The site on this DJ-1/PfpI domain-containing protein, from an Alphaproteobacteria bacterium, asks a binder to satisfy three kinds of chemistry at once. A strand offers backbone hydrogen bonds, the helices beside it expose hydrophobic side chains that need covering, and charged residues line the rim. Every structure and change in binding described here is computed, not measured.

Target sequence: MLVLPGGVKALEKLRQEKHVPAFIARWNERRKPIASTCHGAQLLISAKVAKGRKLSAYYSIEDDVNNAGAQYVNAPFVVDGNLVSSPHYQWMGEWMNAAIDLARKA

Starting minibinder, 76 residues: DDDDAVRIRIIIIVYDDDDDDDDDDDDGIRIYVFTAKVSNSPSSRLETKRRVWPYMQGEADDDVEILSLKQLSELQ

Modelled complex:
């Protein structure tokens, strides 16, 4: 299970490291579980794995998510295939339970 | 294998802006890897969540493997 916890500074630094988006893309290609929260969705965008997906992300990046060809959903967590996403740490419990459920089935 | 407990590799990719003044060394990037054995029980799930939570805040645990960016690129 790959966990992308978010954070504005984290996303800005990590998306510039070519190994990070590349790893996310390979992980997703193998349909392995991904749990993203907050600004972690922008790493999914940089990895080019957000298109055609339903996902949640930090409230301020709704336009970024939609413009990447995804469907932004404001909910405690969103499950779309191998991807579990959440907008904010306040939903940590629900988000991680859903991610565990997904990883236990993978 | 289809039993109640499953072994899950958990990979957490974070940036820890911890010490401020050392920003040129990649020492802010942290890639934590550990394995959790997770059953469907509430206690097993709670243990897993409690193990993940500190790393989401950039806090290290002493029993967890830390990867370099190169090691991440080689992880299959």
């Amino acid at each position: 299970m790959l966990v992308l916890p978010g954070g504005v500074k984290a996303l800005e630094k990590l998306r510039q490291e070519k190994h990070v988006p590349a790893f996310i893309a390979r992980w997703n290609e193998r349909r392995k579980p991904i749990a993203s929260t907050c600004h972690g969705a922008q790493l999914l965008i940089s990895a080019k794995v957000a298109k055609g997906r339903k996902l949640s992300a930090y409230y301020s990046i709704e336009d970024d998510v939609n413009n990447a060809g995804a469907q932004y959903v404001n909910a405690p967590f969103v499950v779309d295939g191998n991807l579990v996403s959440s907008p904010h740490y306040q939903w940590m419990g629900e988000w991680m339970n859903a991610a565990i459920d997904l990883a236990r089935k993978a | 294998d289809d039993d109640d407990a499953v072994r899950i590799r958990i990979i957490i990719i974070v940036y820890d802006d911890d010490d401020d003044d050392d920003d040129d060394d990649d020492d802010g990037i942290r890639i934590y890897v550990f394995t959790a054995k997770v059953s469907n029980s509430p206690s097993s799930r709670l243990e897993t969540k409690r193990r993940v939570w500190p790393y989401m805040q950039g806090e290290a645990d002493d029993d967890v493997e830390i990867l370099s960016l190169k090691q991440l690129s080689e992880l299959q």

The binder's first strand pairs with target M1 and V3, while its two helices lie against the helices on either side. Each mutant is built on and compared with the template, the best design so far. Target residues are labelled as such, and all others are the binder's.

## I13K/I29Y/K49H

With I13K/I29Y/K49H installed, the design is predicted to be a far inferior binder. No reliable pose emerges. In the template, I13 rests on target L2, L4 and L14, I29 on target L14 and E17, and K49 hydrogen-bonds to target N97. Burying lysine among leucines is a plausible cause, though the substitutions are not separated.

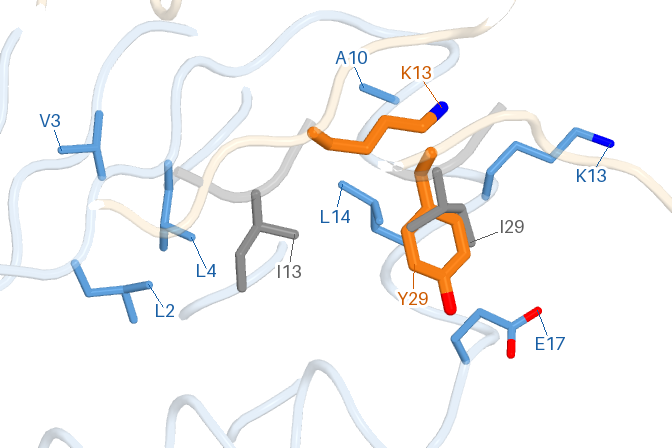
I13K and I29Y overlaid on the earlier pose near target L2, L4, L14 and E17, with old side chains gray, new ones orange and target residues blue. Here and below, any dashes link polar atoms that lie close in one sampled model; the description keeps to bonds found in a majority of the models.

## I8T/I12V/Y15F

Owing to I8T/I12V/Y15F, the modelled complex weakens. T8 only grazes target A103, which I8 packs against, and V38 loses its backbone hydrogen bond to target R104. V12 still covers target V3 and P5, and F15 keeps target K9, A10 and K13. Each side chain shrinks, so thinner packing may be responsible.

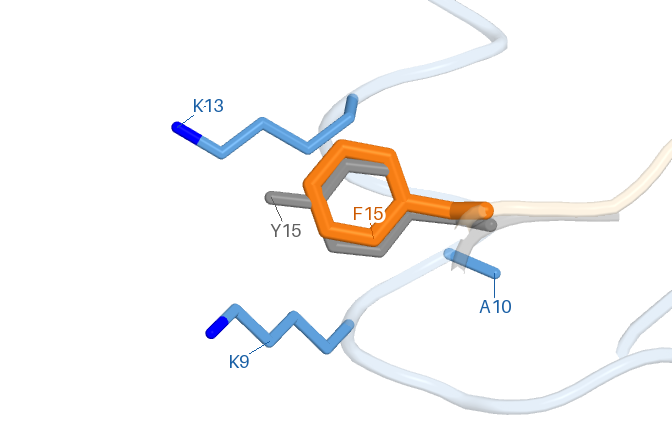
Y15F beside target K9, A10 and K13.

## R9V/I12Y

Consider R9V/I12Y, which is predicted to worsen binding sharply. The binder has no dependable placement. In the template, R9 pairs with target M1 through its backbone, which valine could also do. Tyrosine, however, may be too bulky for the place I12 fills against target V3 and P5.

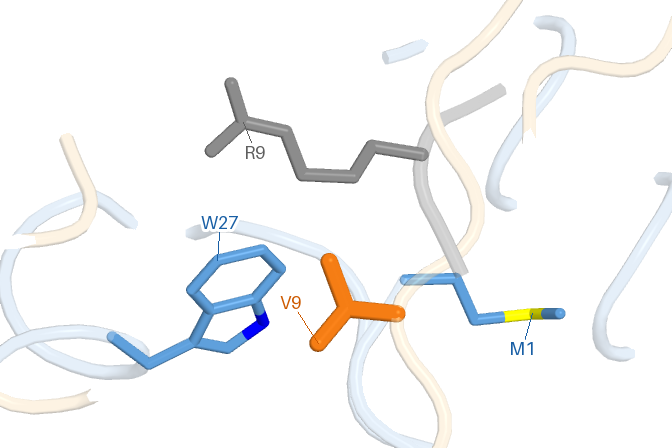
R9V overlaid on the earlier pose, with target M1 and W27.

## N40Y/L72E/Q76D

N40Y/L72E/Q76D is expected to weaken binding. Y40 gains a hydrogen bond to target R104, E72 a salt bridge to target R26, and D76 salt bridges to target R30 and K32. But the packing of L72 on target F23 goes, as does that of I13 on target L4. Exposed ion pairs, which compete with water, probably repay lost hydrophobic contact poorly.

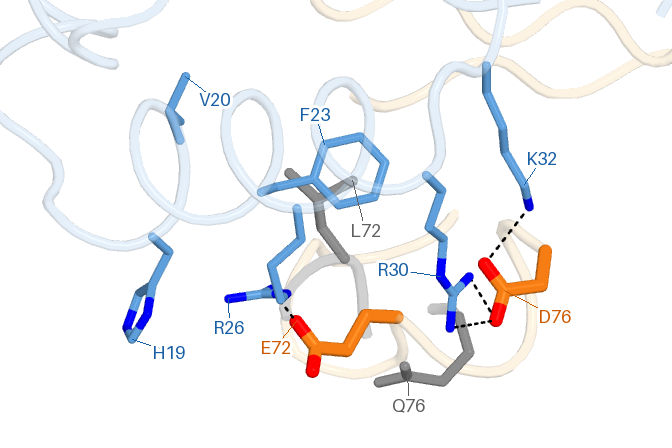
L72E and Q76D near target F23, R26, R30 and K32.

## K49A/L69A/S73P

According to the prediction, the K49A/L69A/S73P mutant binds better than the template. A49 keeps target M96 but gives up the lysine's hydrogen bond to target N97, whose side chain now bonds to R45. A69 retains target E17 while losing target H19, which P73 still touches. Smaller or stiffer side chains may let the helices settle, but none can be credited alone. This mutant becomes the template.

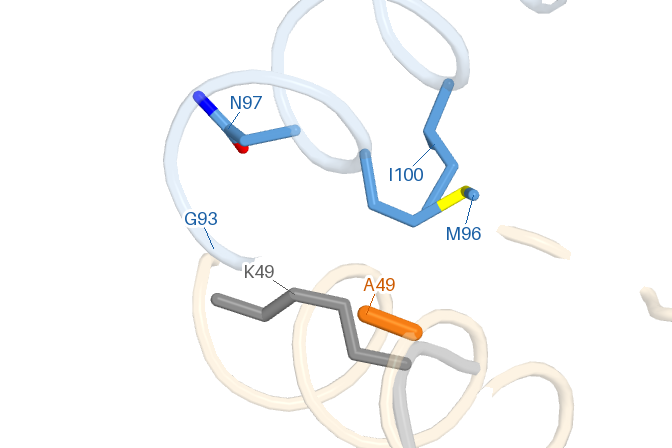
K49A among target G93, M96, N97 and I100.

## T48W/W53F

The T48W/W53F mutant shows essentially unchanged binding in the model. W48 reaches beyond target I100 to target M1 and M96, and F53 keeps the tryptophan's contacts with target Y89 and M92. I10 meanwhile loses target M1, so the larger ring may merely redistribute packing. The template stays.

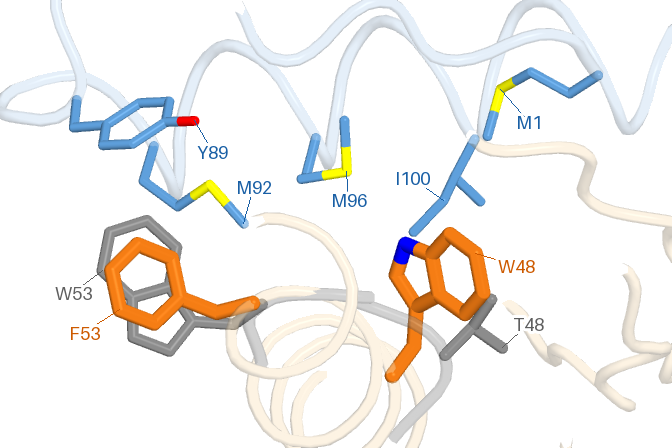
T48W and W53F with target M1, Y89, M92, M96 and I100.

## A69S/L75I

With A69S/L75I installed, the computed binder is an inferior one. S69 only brushes target E17. I75 spreads from target F23 to target W27, R30 and K32, but loses the backbone hydrogen bond to target R26. L72 also leaves target V20 and P73 leaves target H19, suggesting that the second helix shifts to a poorer seat.

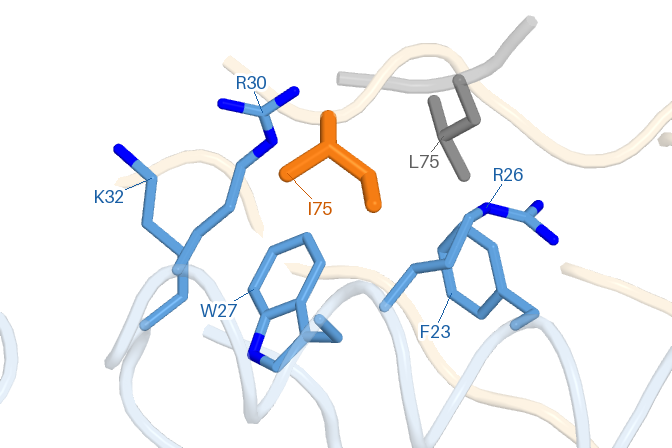
L75I near target F23, R26, W27, R30 and K32, with the old binder overlaid on the new pose.

## I29K/M56L/L72K

Owing to I29K/M56L/L72K, the predicted complex weakens greatly. No convincing pose remains. Lysines replace I29, which covers target L14, and L72, which covers target H19, V20 and F23, bringing charge to largely nonpolar surfaces. Branched leucine may also fit less well than flexible M56 among target P5, Y89, M92 and W95.

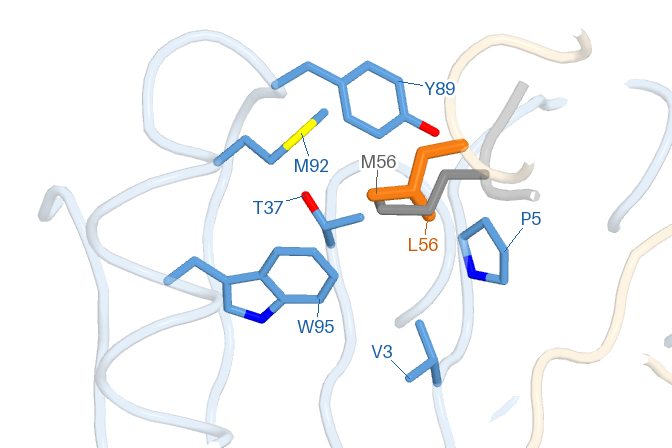
M56L with target V3, P5, Y89, M92 and W95.

## A69G/P73H

Consider A69G/P73H, which tends to worsen binding in the prediction. G69 gains a backbone hydrogen bond to target H19 but lacks the methyl group that touches target E17. H73 makes no lasting contact where proline rests on target H19. Both substitutions also free the backbone, which could loosen the helix.

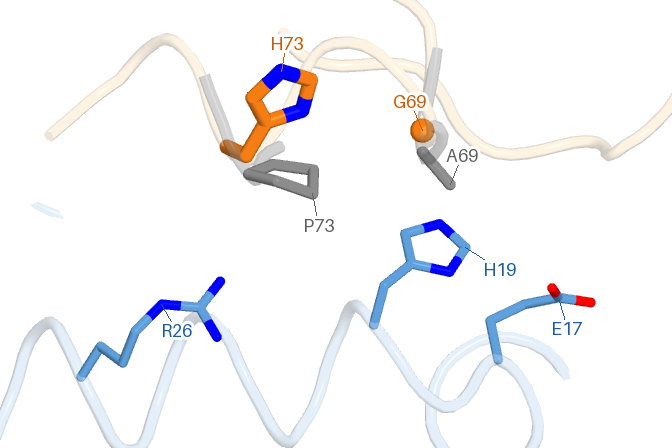
A69G and P73H near target E17, H19 and R26.

## D2Y/L72V

D2Y/L72V is expected to weaken binding severely. Position 2 is off the interface before and after. V72 loses all of leucine's hold on target H19, V20, F23 and R26, making it the likelier cause. Valine is shorter and less suited to a helix, so hydrophobicity alone seems insufficient here.

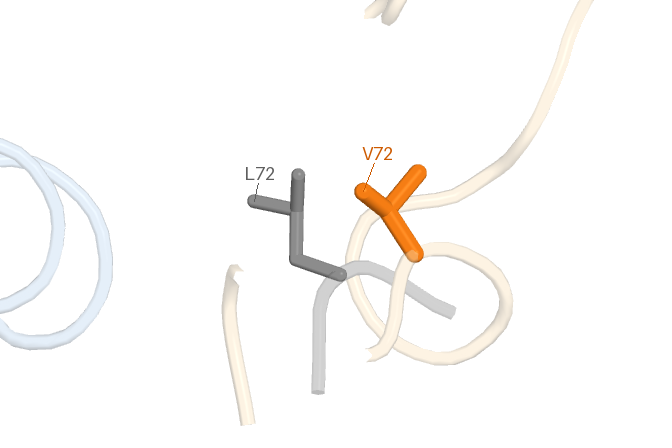
L72V, with the old binder overlaid on the new pose and no target residue close enough to draw.

## D16V/L46A

According to the prediction, the D16V/L46A mutant binds far better than the template. Neither loop position 16 nor helix position 46 touches the target steadily, before or after, so the contacts do not explain this. Removing a charge from an aspartate-rich loop might help the binder hold its shape. Both substitutions are carried forward.

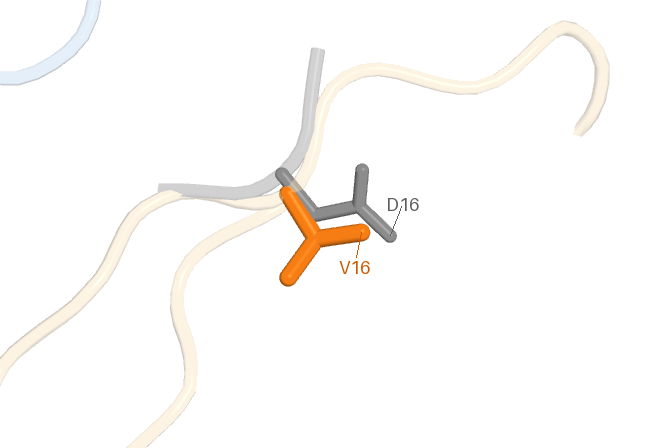
D16V, with no target residue close enough to draw.

## I12R/D17E

The I12R/D17E mutant shows greatly reduced binding in the model. R12 keeps target P5 but loses target V3, and neighbouring I13 loses its backbone pairing with that valine. E17 fails to keep the aspartate's salt bridge to target K9. A long, charged side chain at position 12 plausibly pries the paired strands apart.

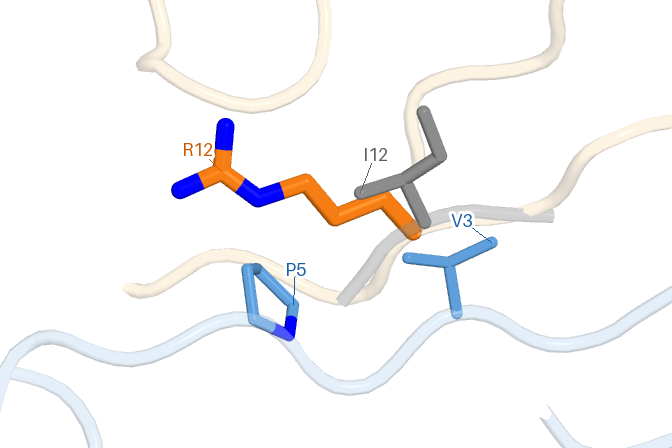
I12R against target V3 and P5.

## I29L/Q57V

With I29L/Q57V installed, the design is predicted to be a much poorer binder. L29 keeps target L14 but loses target E17, as does A69, and Y15 slips off target K9. V57 only skims target Y89, where glutamine has no steady contact. Isoleucine's branching may suit the second strand better, although so large a drop is not fully explained.

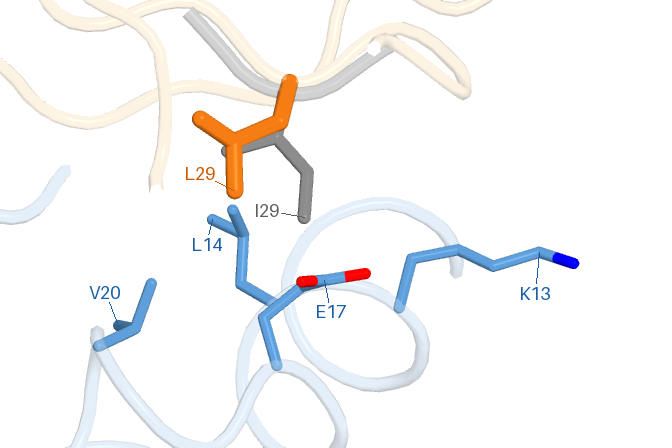
I29L near target K13, L14, E17 and V20.

## D18N/P54R

Owing to D18N/P54R, the modelled complex strengthens. Neither position has a steady target contact in either form. Elsewhere, V52 gains packing on target M92 and V6 on target R104, which N40 no longer packs against. Replacing a proline may regularise the first helix, and both substitutions reduce the binder's negative charge, but any effect appears indirect. This mutant is the new template.

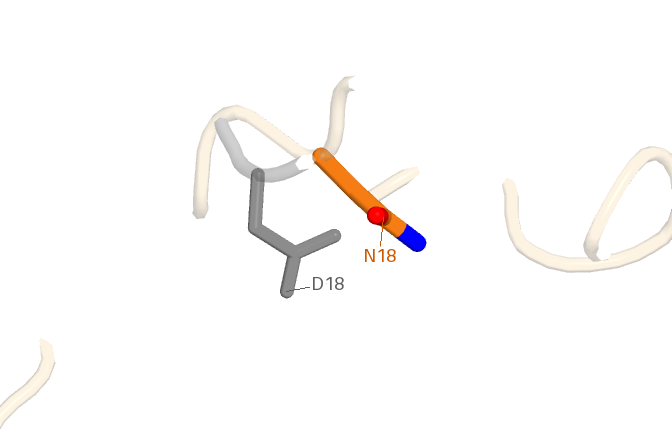
D18N, with no target residue close enough to draw.

## I8L/A69K/L72H

Consider I8L/A69K/L72H, which is computed to worsen binding considerably. L8 keeps target A103 and adds target I100. However, K69 leaves target E17 despite its opposite charge, H72 abandons leucine's patch around target F23, and P73 loses target H19. Release of the second helix probably outweighs anything the strand gains.

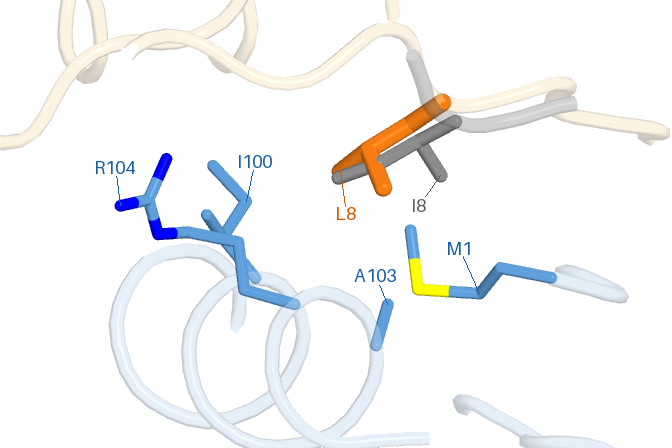
I8L with target M1, I100, A103 and R104.

## R9Y/N40Y/R45V

R9Y/N40Y/R45V is expected to weaken binding. Y9 preserves the backbone pairing with target M1, while Y40 trades a hydrogen bond to target R104 for packing. V45 still touches target N97 and I100 but cannot reproduce arginine's hydrogen bonds to the former or its salt bridge to target D101. Those polar losses likely matter.

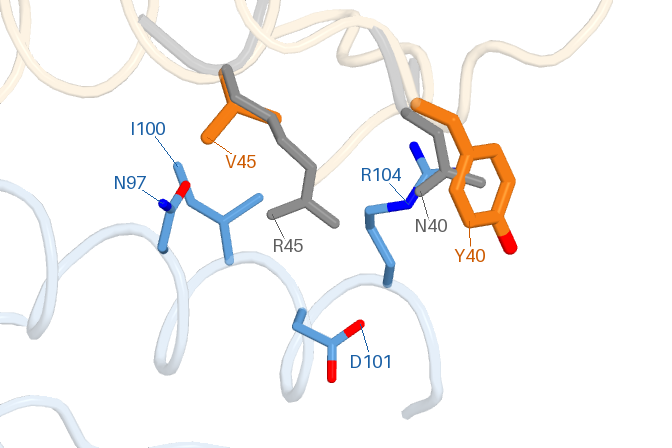
R45V and N40Y with target N97, I100, D101 and R104.

## I8E/Y15Q

According to the prediction, the I8E/Y15Q mutant binds less well than the template. E8 adds a hydrogen bond to the backbone of target M1 but puts charge beside target A103. Q15 keeps target A10, K13 and L14 while losing target K9. Both positions may prefer their original, more hydrophobic side chains.

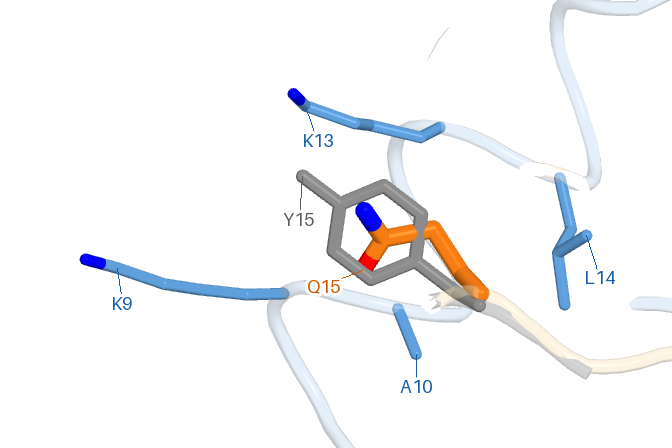
Y15Q beside target K9, A10, K13 and L14.

## V6F/L72M

The V6F/L72M mutant shows about the same predicted binding as the template. M72 reproduces leucine's packing on target H19, V20 and F23 and its backbone bond to target R26, consistent with a need for nonpolar reach. F6 adds target I100 to its contact with target R104, while V38 loses its hydrogen bond to that arginine. Neither substitution is kept.

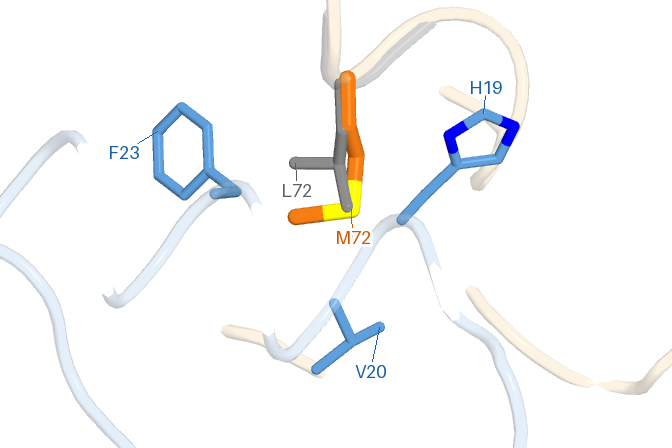
L72M against target H19, V20 and F23.

## I10F/S39W

With I10F/S39W installed, the model gives a roughly equivalent binder. F10 rests on target M1 as isoleucine does, and W39 makes no steady contact where serine grazes target R104. The added bulk seems to find little new surface to cover, and the template stands.

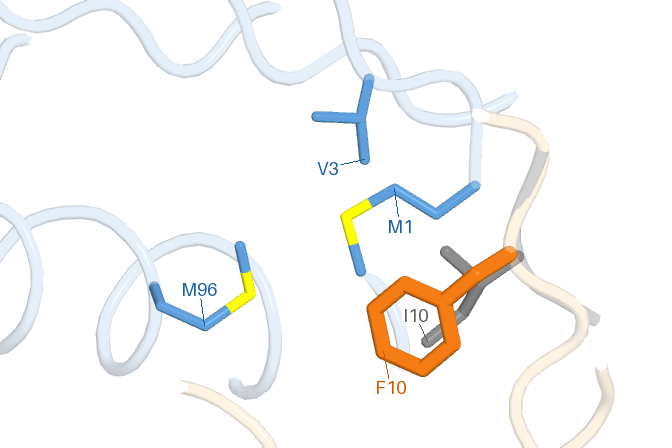
I10F near target M1, V3 and M96.

## What the predictions favor

The best design carries D16V/D18N/L46A/K49A/P54R/L69A/S73P. It is predicted to bind far better than the start, with a confidently modelled interface.

Final sequence: DDDDAVRIRIIIIVYVDNDDDDDDDDDGIRIYVFTAKVSNSPSSRAETARRVWRYMQGEADDDVEILSAKQLPELQ

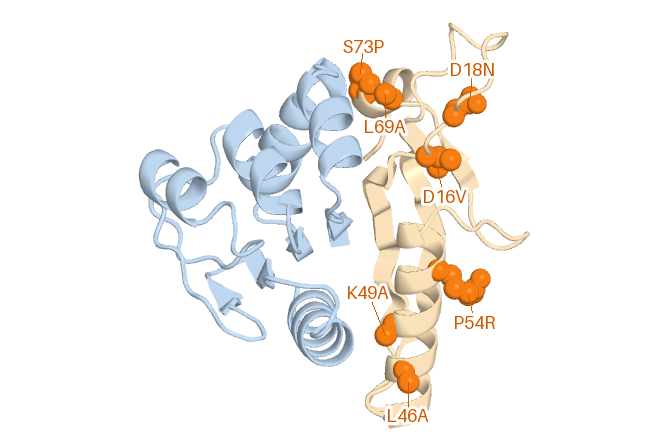
The final complex, with the target pale blue, the binder pale orange and side chains that differ from the start as orange spheres.

The predictions favor an intact first strand, with R9, I11 and I13 pairing through their backbones with target M1 and V3. Isoleucine suits positions 8, 12, 13 and 29, covering target A103, V3, P5 and the leucine patch. Y15 and D17 together hold the region around target K9.

On the first helix, the favored set is R45 for target N97 and D101, a small A49, an aromatic residue at 53, and M56 against target Y89, M92 and W95. On the second, it is compact A69 and P73 flanking leucine or methionine at 72, which covers target H19, V20 and F23.

The things to avoid are charge on the hydrophobic patches, bulk at position 12, a short or polar residue at 72, and rim salt bridges bought at the expense of packing. Extra aromatic bulk at 6, 10 or 48 brings no predicted gain, whereas positions off the interface, including the acidic loop, are worth varying. Because the substitutions come in groups, each single-position preference remains an inference.